# Reading a nanobody interface on the sulfur carrier protein ThiS

The surface this nanobody covers on ThiS, a sulfur carrier protein from Bacteroidota, combines largely hydrophobic strands with loops bearing polar and charged side chains. Nothing here is tested at the bench: all structures and effects on binding come from a model.

Target sequence: MHVIVNQQAMELPDSASVPDLLSALQINSIKGIALAVNDQIVRREHWNDFRFSSNDNILIIKATQGG

Starting nanobody: QVQLVESGGGLVQAGGSLRLSCAASGRTSGILMVGWFRQAPGKEREIVGAIISRSDSTYYADSVRGRVTISRDYAQNTVYLQMNSLKPEDTAVYYCAAIATVRDPETGRDVNKDYWGQGTQVTVSS

Structure prediction before any mutation:
Amino acid sequence: MHVIVNQQAMELPDSASVPDLLSALQINSIKGIALAVNDQIVRREHWNDFRFSSNDNILIIKATQGG
Amino acid sequence: QVQLVESGGGLVQAGGSLRLSCAASGRTSGILMVGWFRQAPGKEREIVGAIISRSDSTYYADSVRGRVTISRDYAQNTVYLQMNSLKPEDTAVYYCAAIATVRDPETGRDVNKDYWGQGTQVTVSS
Repeated sequence: MHVIVNQQAMELPDSASVPDLLSALQINSIKGIALAVNDQIVRREHWNDFRFSSNDNILIIKATQGG
Repeated sequence: QVQLVESGGGLVQAGGSLRLSCAASGRTSGILMVGWFRQAPGKEREIVGAIISRSDSTYYADSVRGRVTISRDYAQNTVYLQMNSLKPEDTAVYYCAAIATVRDPETGRDVNKDYWGQGTQVTVSS
């Protein structure tokens, strides 16, 4: 299925979870991540249960090395 | 382009409170999400919390849940981090960051970019 991550199109498996998204983005550290789907924060406690839908708009802020 | 400036840091005794401010300027209408992060000496930068501009939906990391509140002043383009019941382990440099939609001048297309402030030091004494 097709989703939009930070304004860029991306392919995910059908019924992908948040861990599937993070794996596809090669994100290994979850401490520094805020995730929103369609303008709603998805809290970390719901990541395993949350499933993306086609054309979801996904925003990610992730901590990186200092600027 | 978006500029972010943090303020409000300082020295506080354990159990005390501080309110940090993140003032945004420039093309602030494109800001989609603002996050607060912190980095303690010798540790990775970690998220503290975030707020979505359109919905005011908030997120707080487990390490601070129940002790911090993120709010914002729409008229002044400022996001606040209210911290209560501070502990020595909260000692860190605190940064605000934003994802904002900006026009890429080479392609003419909108892209999301992250912007970071310079940081404000919070020191919690025991």

Residues are numbered sequentially along each chain, with no antibody numbering scheme. Each round is compared with the reference, the best design so far. Substitutions are always in the binder, and target residues are marked as belonging to ThiS.

## Round 1

What happens when CDR2 loses a single carbon, with Ile52 to Val?

Prediction: A large gain, and this design becomes the reference. Valine keeps isoleucine's contacts with ThiS Asp39 and Ile41 but no longer reaches Ala36. Nearby, binder Ser57 settles against ThiS Ile41 and binder Tyr59 against ThiS Ala34. The loop may sit differently, though these small shifts hardly explain so large an effect.

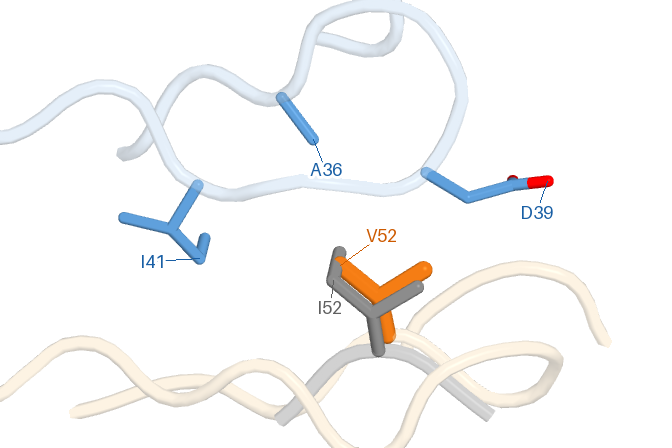
Ile52 to Val beside ThiS Ala36, Asp39 and Ile41, with the old side chain gray, the new one orange and target residues blue. Here and below, any dashes link polar atoms that lie close in one sampled model; the text follows the consensus of the predictions, so the two can differ.

## Round 2

Does adding a carbon in CDR3, with Val111 to Ile, make a difference?

Prediction: Binding is essentially unchanged in the model, and the reference stays. Neither side chain holds a steady contact with the target. Binder Asn112 loses its hydrogen bond to ThiS Gln7 at no evident cost.

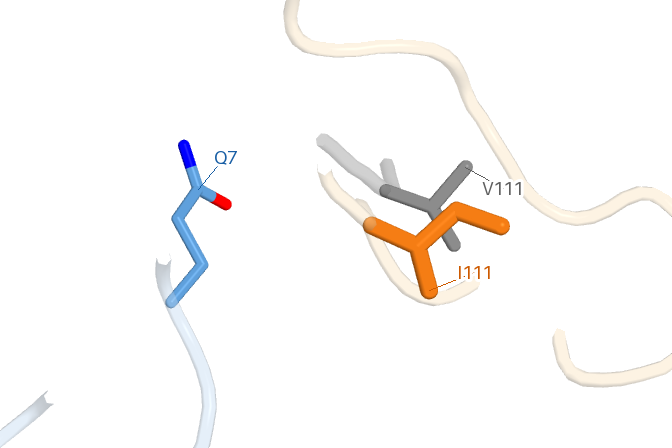
Val111 to Ile, shown with ThiS Gln7.

## Round 3

How does Asp114 to Glu, a longer acid in CDR3, fare?

Prediction: It underperforms in silico by a wide margin. Aspartate only grazes ThiS Thr64 and Gln65, whereas glutamate reaches Ile61 and hydrogen-bonds to the Lys62 backbone. Meanwhile the binder's framework loses contacts, Phe37 with ThiS Lys62 and Ile47 with ThiS Ile33. Pushing a charge against a hydrophobic strand may cost more than the new bond repays.

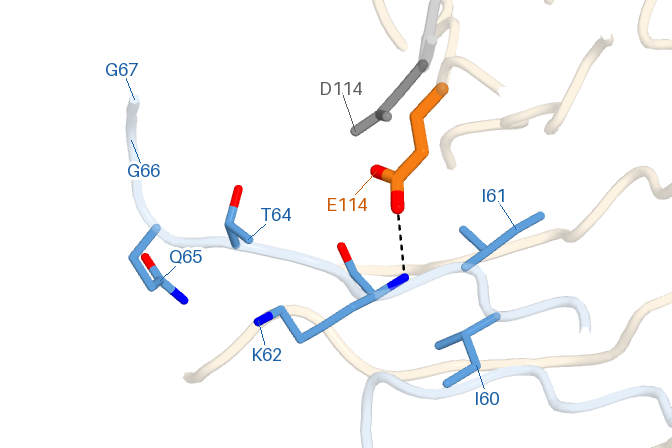
Asp114 to Glu near ThiS Ile61, Lys62, Thr64 and Gln65.

## Round 4

What follows from Arg54 to Leu, which makes a charged CDR2 position hydrophobic?

Prediction: The substitution is predicted to impair binding. Leucine still touches ThiS Asp39 but cannot form arginine's salt bridge with it. This acidic spot probably prefers a positive neighbor.

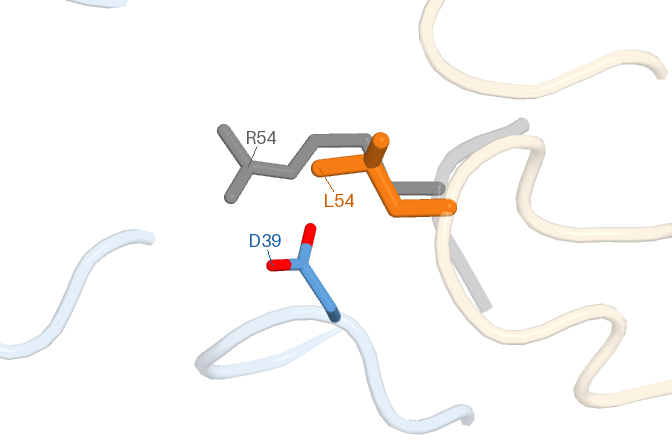
Arg54 to Leu beside ThiS Asp39.

## Round 5

Can an aliphatic side chain stand in for a CDR2 aromatic, as in Tyr59 to Leu?

Prediction: Predicted binding is reduced. Tyrosine lies against ThiS Ala34 and Ile41 and hydrogen-bonds to Arg44 in the helix. Leucine keeps ThiS Ile41 and picks up Arg43, but gives up Ala34 and the hydrogen bond. The site seems to suit a broad ring with a polar tip.

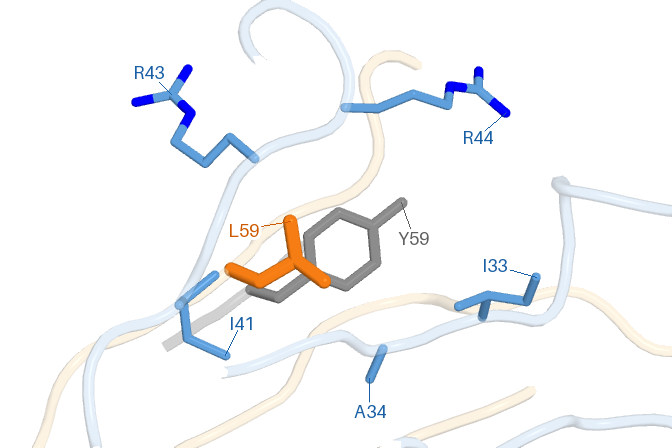
Tyr59 to Leu among ThiS Ala34, Ile41, Arg43 and Arg44.

## Round 6

What do Ile99 to Leu and Asp114 to Thr do together in CDR3?

Prediction: The pair is predicted to improve binding, and both substitutions enter the reference. Where isoleucine touches only ThiS Ile61, leucine, which branches farther from the backbone, also reaches Asn6 and Leu59. Threonine removes a charge and makes no steady target contact. Broader hydrophobic coverage is a plausible cause, but neither substitution is tested alone.

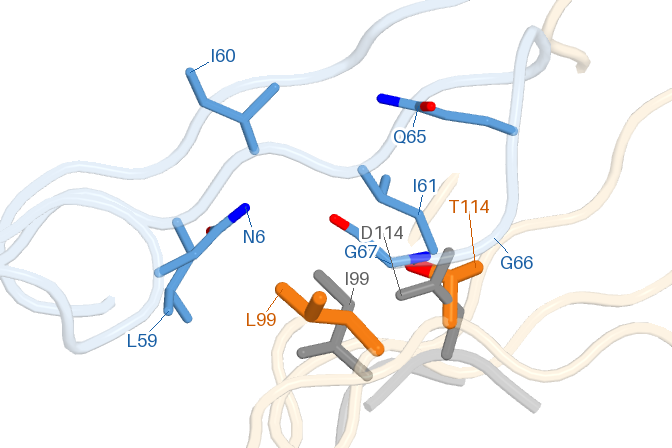
Ile99 to Leu and Asp114 to Thr, with ThiS Asn6, Leu59, Ile61 and Gln65.

## Round 7

What does a polar ring bring to CDR1, with Leu32 to His?

Prediction: No appreciable change in computed binding, so leucine stays. Histidine preserves the contact with ThiS Leu59 and adds a hydrogen bond to Gln7. Such a bond may merely replace one that these groups would make with water.

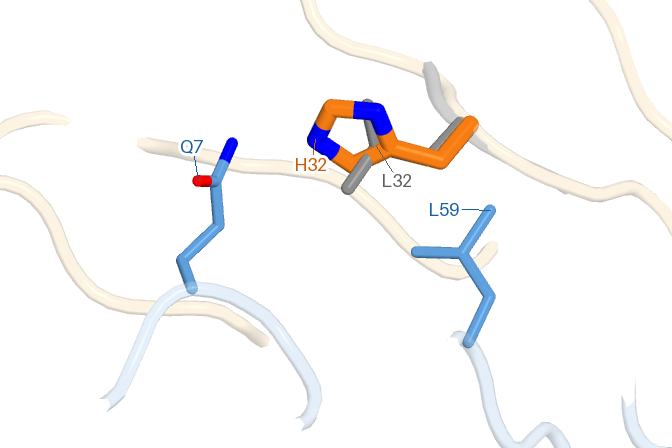
Leu32 to His beside ThiS Gln7 and Leu59.

## Round 8

How does the design respond to Ser57 to Arg in CDR2 with Thr114 to Ile in CDR3?

Prediction: A large predicted loss. Arginine hydrogen-bonds to ThiS Gln40 but forfeits serine's bond to the Ile41 backbone. Isoleucine reaches ThiS Ile61, as Glu114 does in round 3, and binder Phe37 and Ile47 again lose contacts. Extra bulk at 114 may unseat the framework, although either substitution could be responsible.

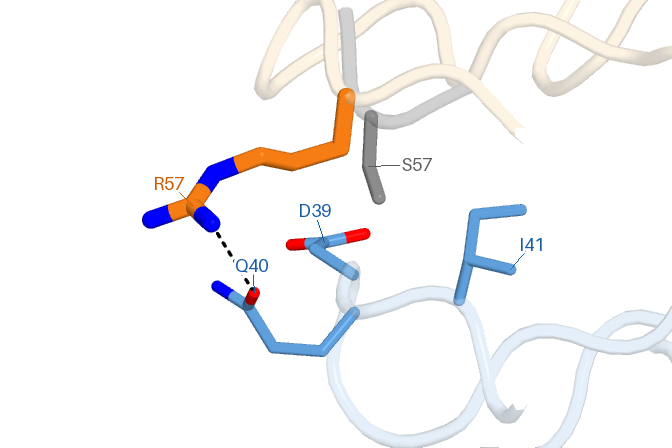
Ser57 to Arg beside ThiS Asp39, Gln40 and Ile41.

## Round 9

What if Leu32 to Lys is combined with Val52 to Ile, restoring the starting residue there?

Prediction: The pair performs about like the reference in silico and is not kept. Lysine maintains the contact with ThiS Leu59, and isoleucine regains Ala36. Given round 1, we might expect a loss. Lysine may compensate, or valine's advantage may depend on the surrounding sequence; the contacts do not settle it.

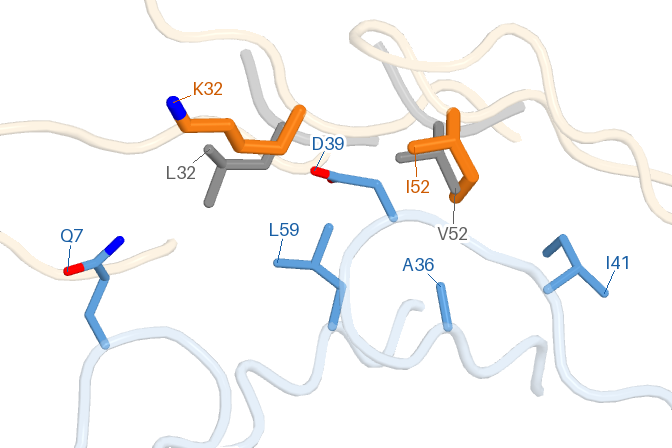
Leu32 to Lys and Val52 to Ile, with ThiS Ala36, Asp39, Ile41 and Leu59.

## Round 10

Are two basic side chains interchangeable in CDR2, as in Arg54 to Lys?

Prediction: Predicted binding holds level, and arginine stays. Lysine remains against ThiS Asp39, though without a steady salt bridge. Set beside the leucine result, this suggests that positive charge matters more than the exact pairing.

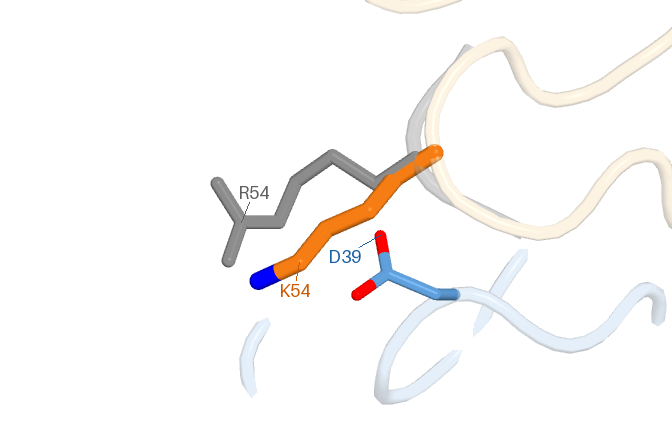
Arg54 to Lys beside ThiS Asp39.

## Round 11

What comes of trimming a CDR3 amide to a methyl group, with Asn112 to Ala?

Prediction: It outperforms the reference in silico and takes its place. Asparagine touches ThiS Asn6 and Gln7 and hydrogen-bonds to the Asn6 backbone; alanine keeps only the touch on Asn6. Binder Thr101 also loses its hydrogen bond to ThiS Gln7. Lost contacts do not explain a gain, but alanine may fit more easily or cost less to strip of water.

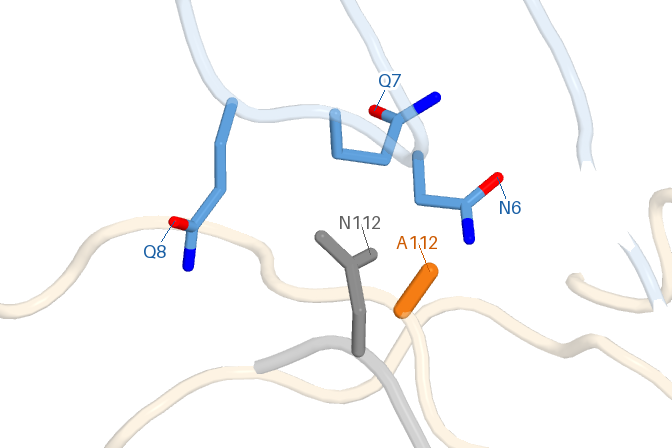
Asn112 to Ala beside ThiS Asn6, Gln7 and Gln8.

## Round 12

How does CDR2 take Arg54 to Tyr together with Ser57 to Gly?

Prediction: Modelled binding is reduced. Tyrosine touches ThiS Asp39 without a salt bridge. Glycine loses serine's contact with ThiS Gln40 and its hydrogen bond to the Ile41 backbone. Each removes a polar interaction with the same loop, and their shares cannot be separated.

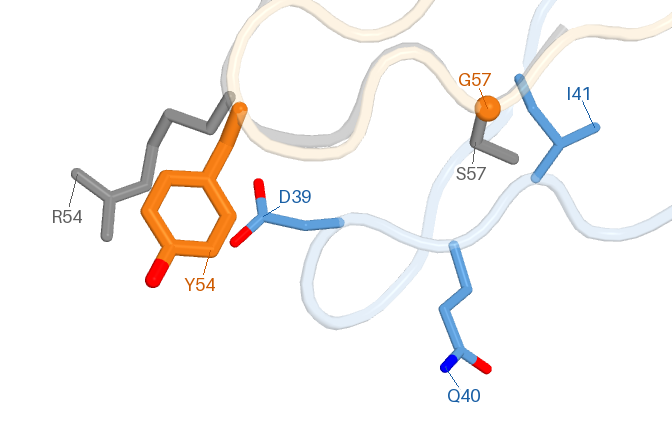
Arg54 to Tyr and Ser57 to Gly, with ThiS Asp39, Gln40 and Ile41.

## Round 13

What does Arg54 to Lys do now that the reference carries Ala112?

Prediction: Again, predicted binding is about the same, and the reference stands. The salt bridge to ThiS Asp39 disappears while the contact and the charge remain, consistent with round 10.

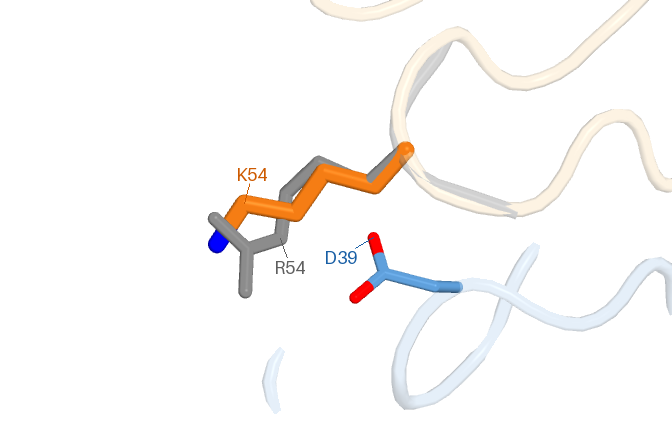
Arg54 to Lys next to ThiS Asp39.

## Round 14

What is the effect of a larger, hydrophobic residue in CDR2, with Ser55 to Ile?

Prediction: A predicted loss. Both residues touch ThiS Asp39, but only serine's hydroxyl can hydrogen-bond to its backbone. Binder Ser57 also slips away from ThiS Gln40. A small donor seems to suit this close approach to the loop.

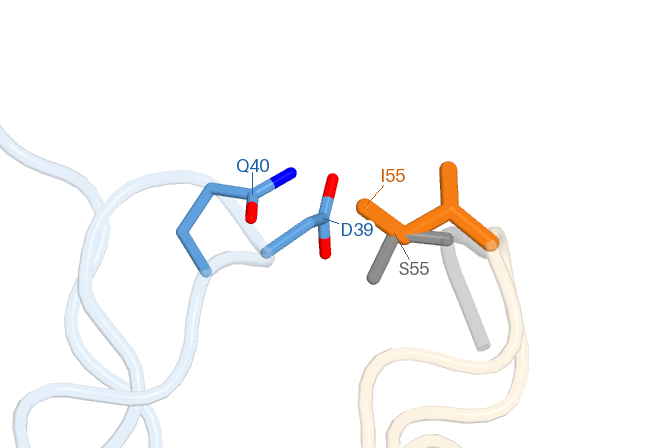
Ser55 to Ile beside ThiS Asp39 and Gln40.

## Round 15

Where does Leu32 to Arg, paired with Arg54 to Lys, leave the design?

Prediction: Level with the reference in silico, so neither is kept. Arg32 holds on to ThiS Leu59, leaves Gln7 and forms a salt bridge with Asp39, just as position 54 gives one up. Since Lys54 alone is neutral, the new bridge apparently adds little.

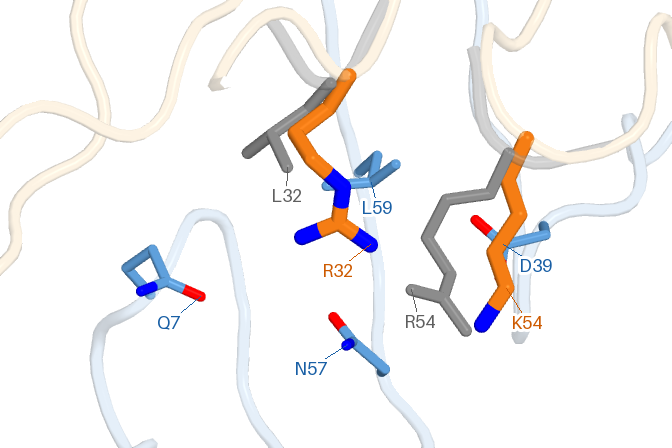
Leu32 to Arg and Arg54 to Lys, with ThiS Gln7, Asp39 and Leu59.

## Round 16

Does exchanging a CDR3 acid for a hydrophobe, Asp110 to Leu, matter?

Prediction: Computed binding hardly moves, and aspartate stays. Aspartate only brushes ThiS Gln7, and leucine brushes Gln7 and Gln8. The position is probably too peripheral for its chemistry to count.

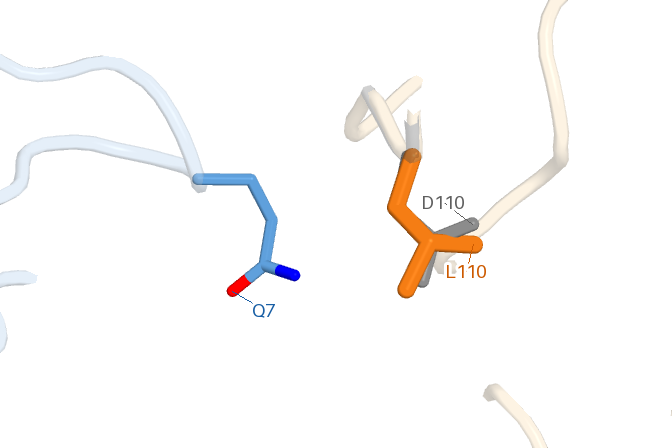
Asp110 to Leu near ThiS Gln7.

## Round 17

What happens when CDR2 takes on opposite charges, with Ser55 to Glu and Tyr59 to Lys?

Prediction: The pair is predicted to impair binding severely. Glutamate loses serine's backbone hydrogen bond and brings a negative charge close to ThiS Asp39. Lysine retains ThiS Ile41 but loses Ala34 and the hydrogen bond to Arg44. Binder Phe37 and Ile47 shed contacts too. Both substitutions plausibly contribute, as each position also suffers when changed alone to another residue.

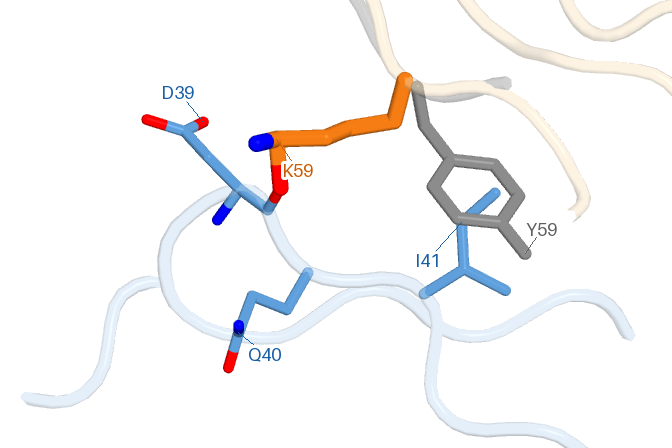
Tyr59 to Lys with ThiS Asp39, Gln40 and Ile41, the old binder laid onto the new pose.

## Round 18

What does shortening a CDR3 side chain, with Val111 to Ala, change?

Prediction: Very little in modelled binding, so valine stays. Valine skims ThiS Gln7 and Gln8, and alanine skims these and Asn6. There seems to be little packing here to lose.

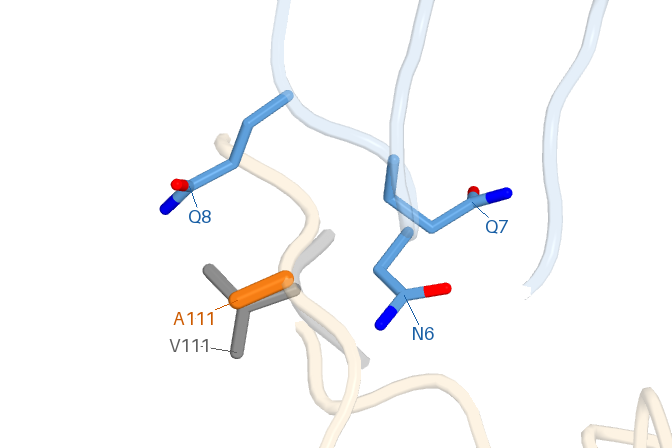
Val111 to Ala near ThiS Asn6, Gln7 and Gln8.

## Round 19

And how does Val111 to Ile fare in the current reference?

Prediction: Predicted binding is effectively unchanged, and the substitution is not adopted. Isoleucine, like valine, makes only glancing contact with ThiS Gln7 and Gln8. Neither a smaller nor a larger side chain registers at this edge.

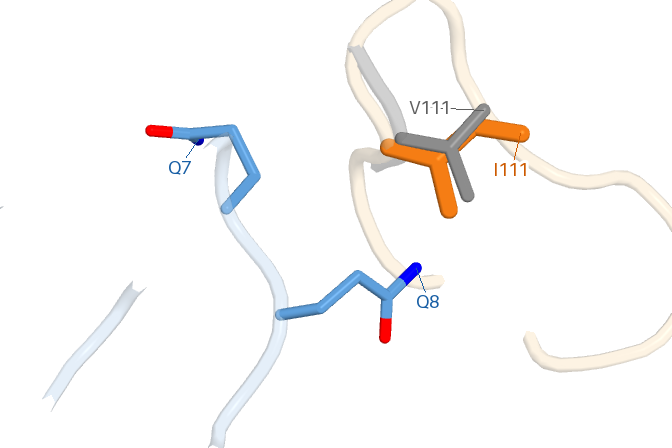
Val111 to Ile near ThiS Gln7 and Gln8.

## The final design and what this target wants

The best design is the reference from round 11, carrying Ile52 to Val, Ile99 to Leu, Asn112 to Ala and Asp114 to Thr. It shows a large predicted gain over the start, with a confidently modelled interface.

Final nanobody: QVQLVESGGGLVQAGGSLRLSCAASGRTSGILMVGWFRQAPGKEREIVGAIVSRSDSTYYADSVRGRVTISRDYAQNTVYLQMNSLKPEDTAVYYCAALATVRDPETGRDVAKTYWGQGTQVTVSS

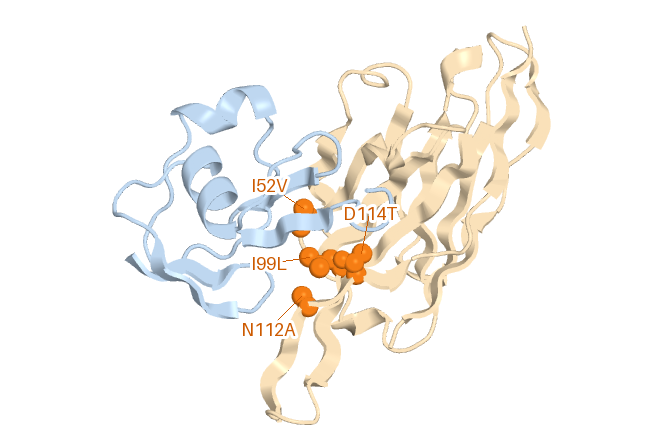
The whole final complex, with ThiS pale blue, the binder pale orange and the side chains that differ from the start as orange spheres.

The predictions favor hydrophobic cover for the ThiS strands: binder Met33 and Leu99 over ThiS Leu59 and Ile61, binder Phe37 along ThiS Ile61 to Ala63, and binder Ile47 along ThiS Gly32 to Ala34. Of these binder positions, only 99 is varied, and only together with 114.

Around ThiS Asp39 to Arg44, they favor specific CDR2 chemistry: a positive charge at 54, small hydroxyl side chains at 55 and probably 57 to bond with the target backbone, and tyrosine at 59. Valine suits 52, although its advantage may depend on context. In CDR3, they favor alanine at 112 and a compact residue such as threonine at 114, while binder positions 32, 110 and 111 tolerate the substitutions tried.

They weigh against removing the charge at 54, placing bulk or an acid at 55, replacing Tyr59, and extending 114 toward ThiS Ile61. On this surface, an added hydrogen bond or salt bridge is not by itself a sign of better predicted binding.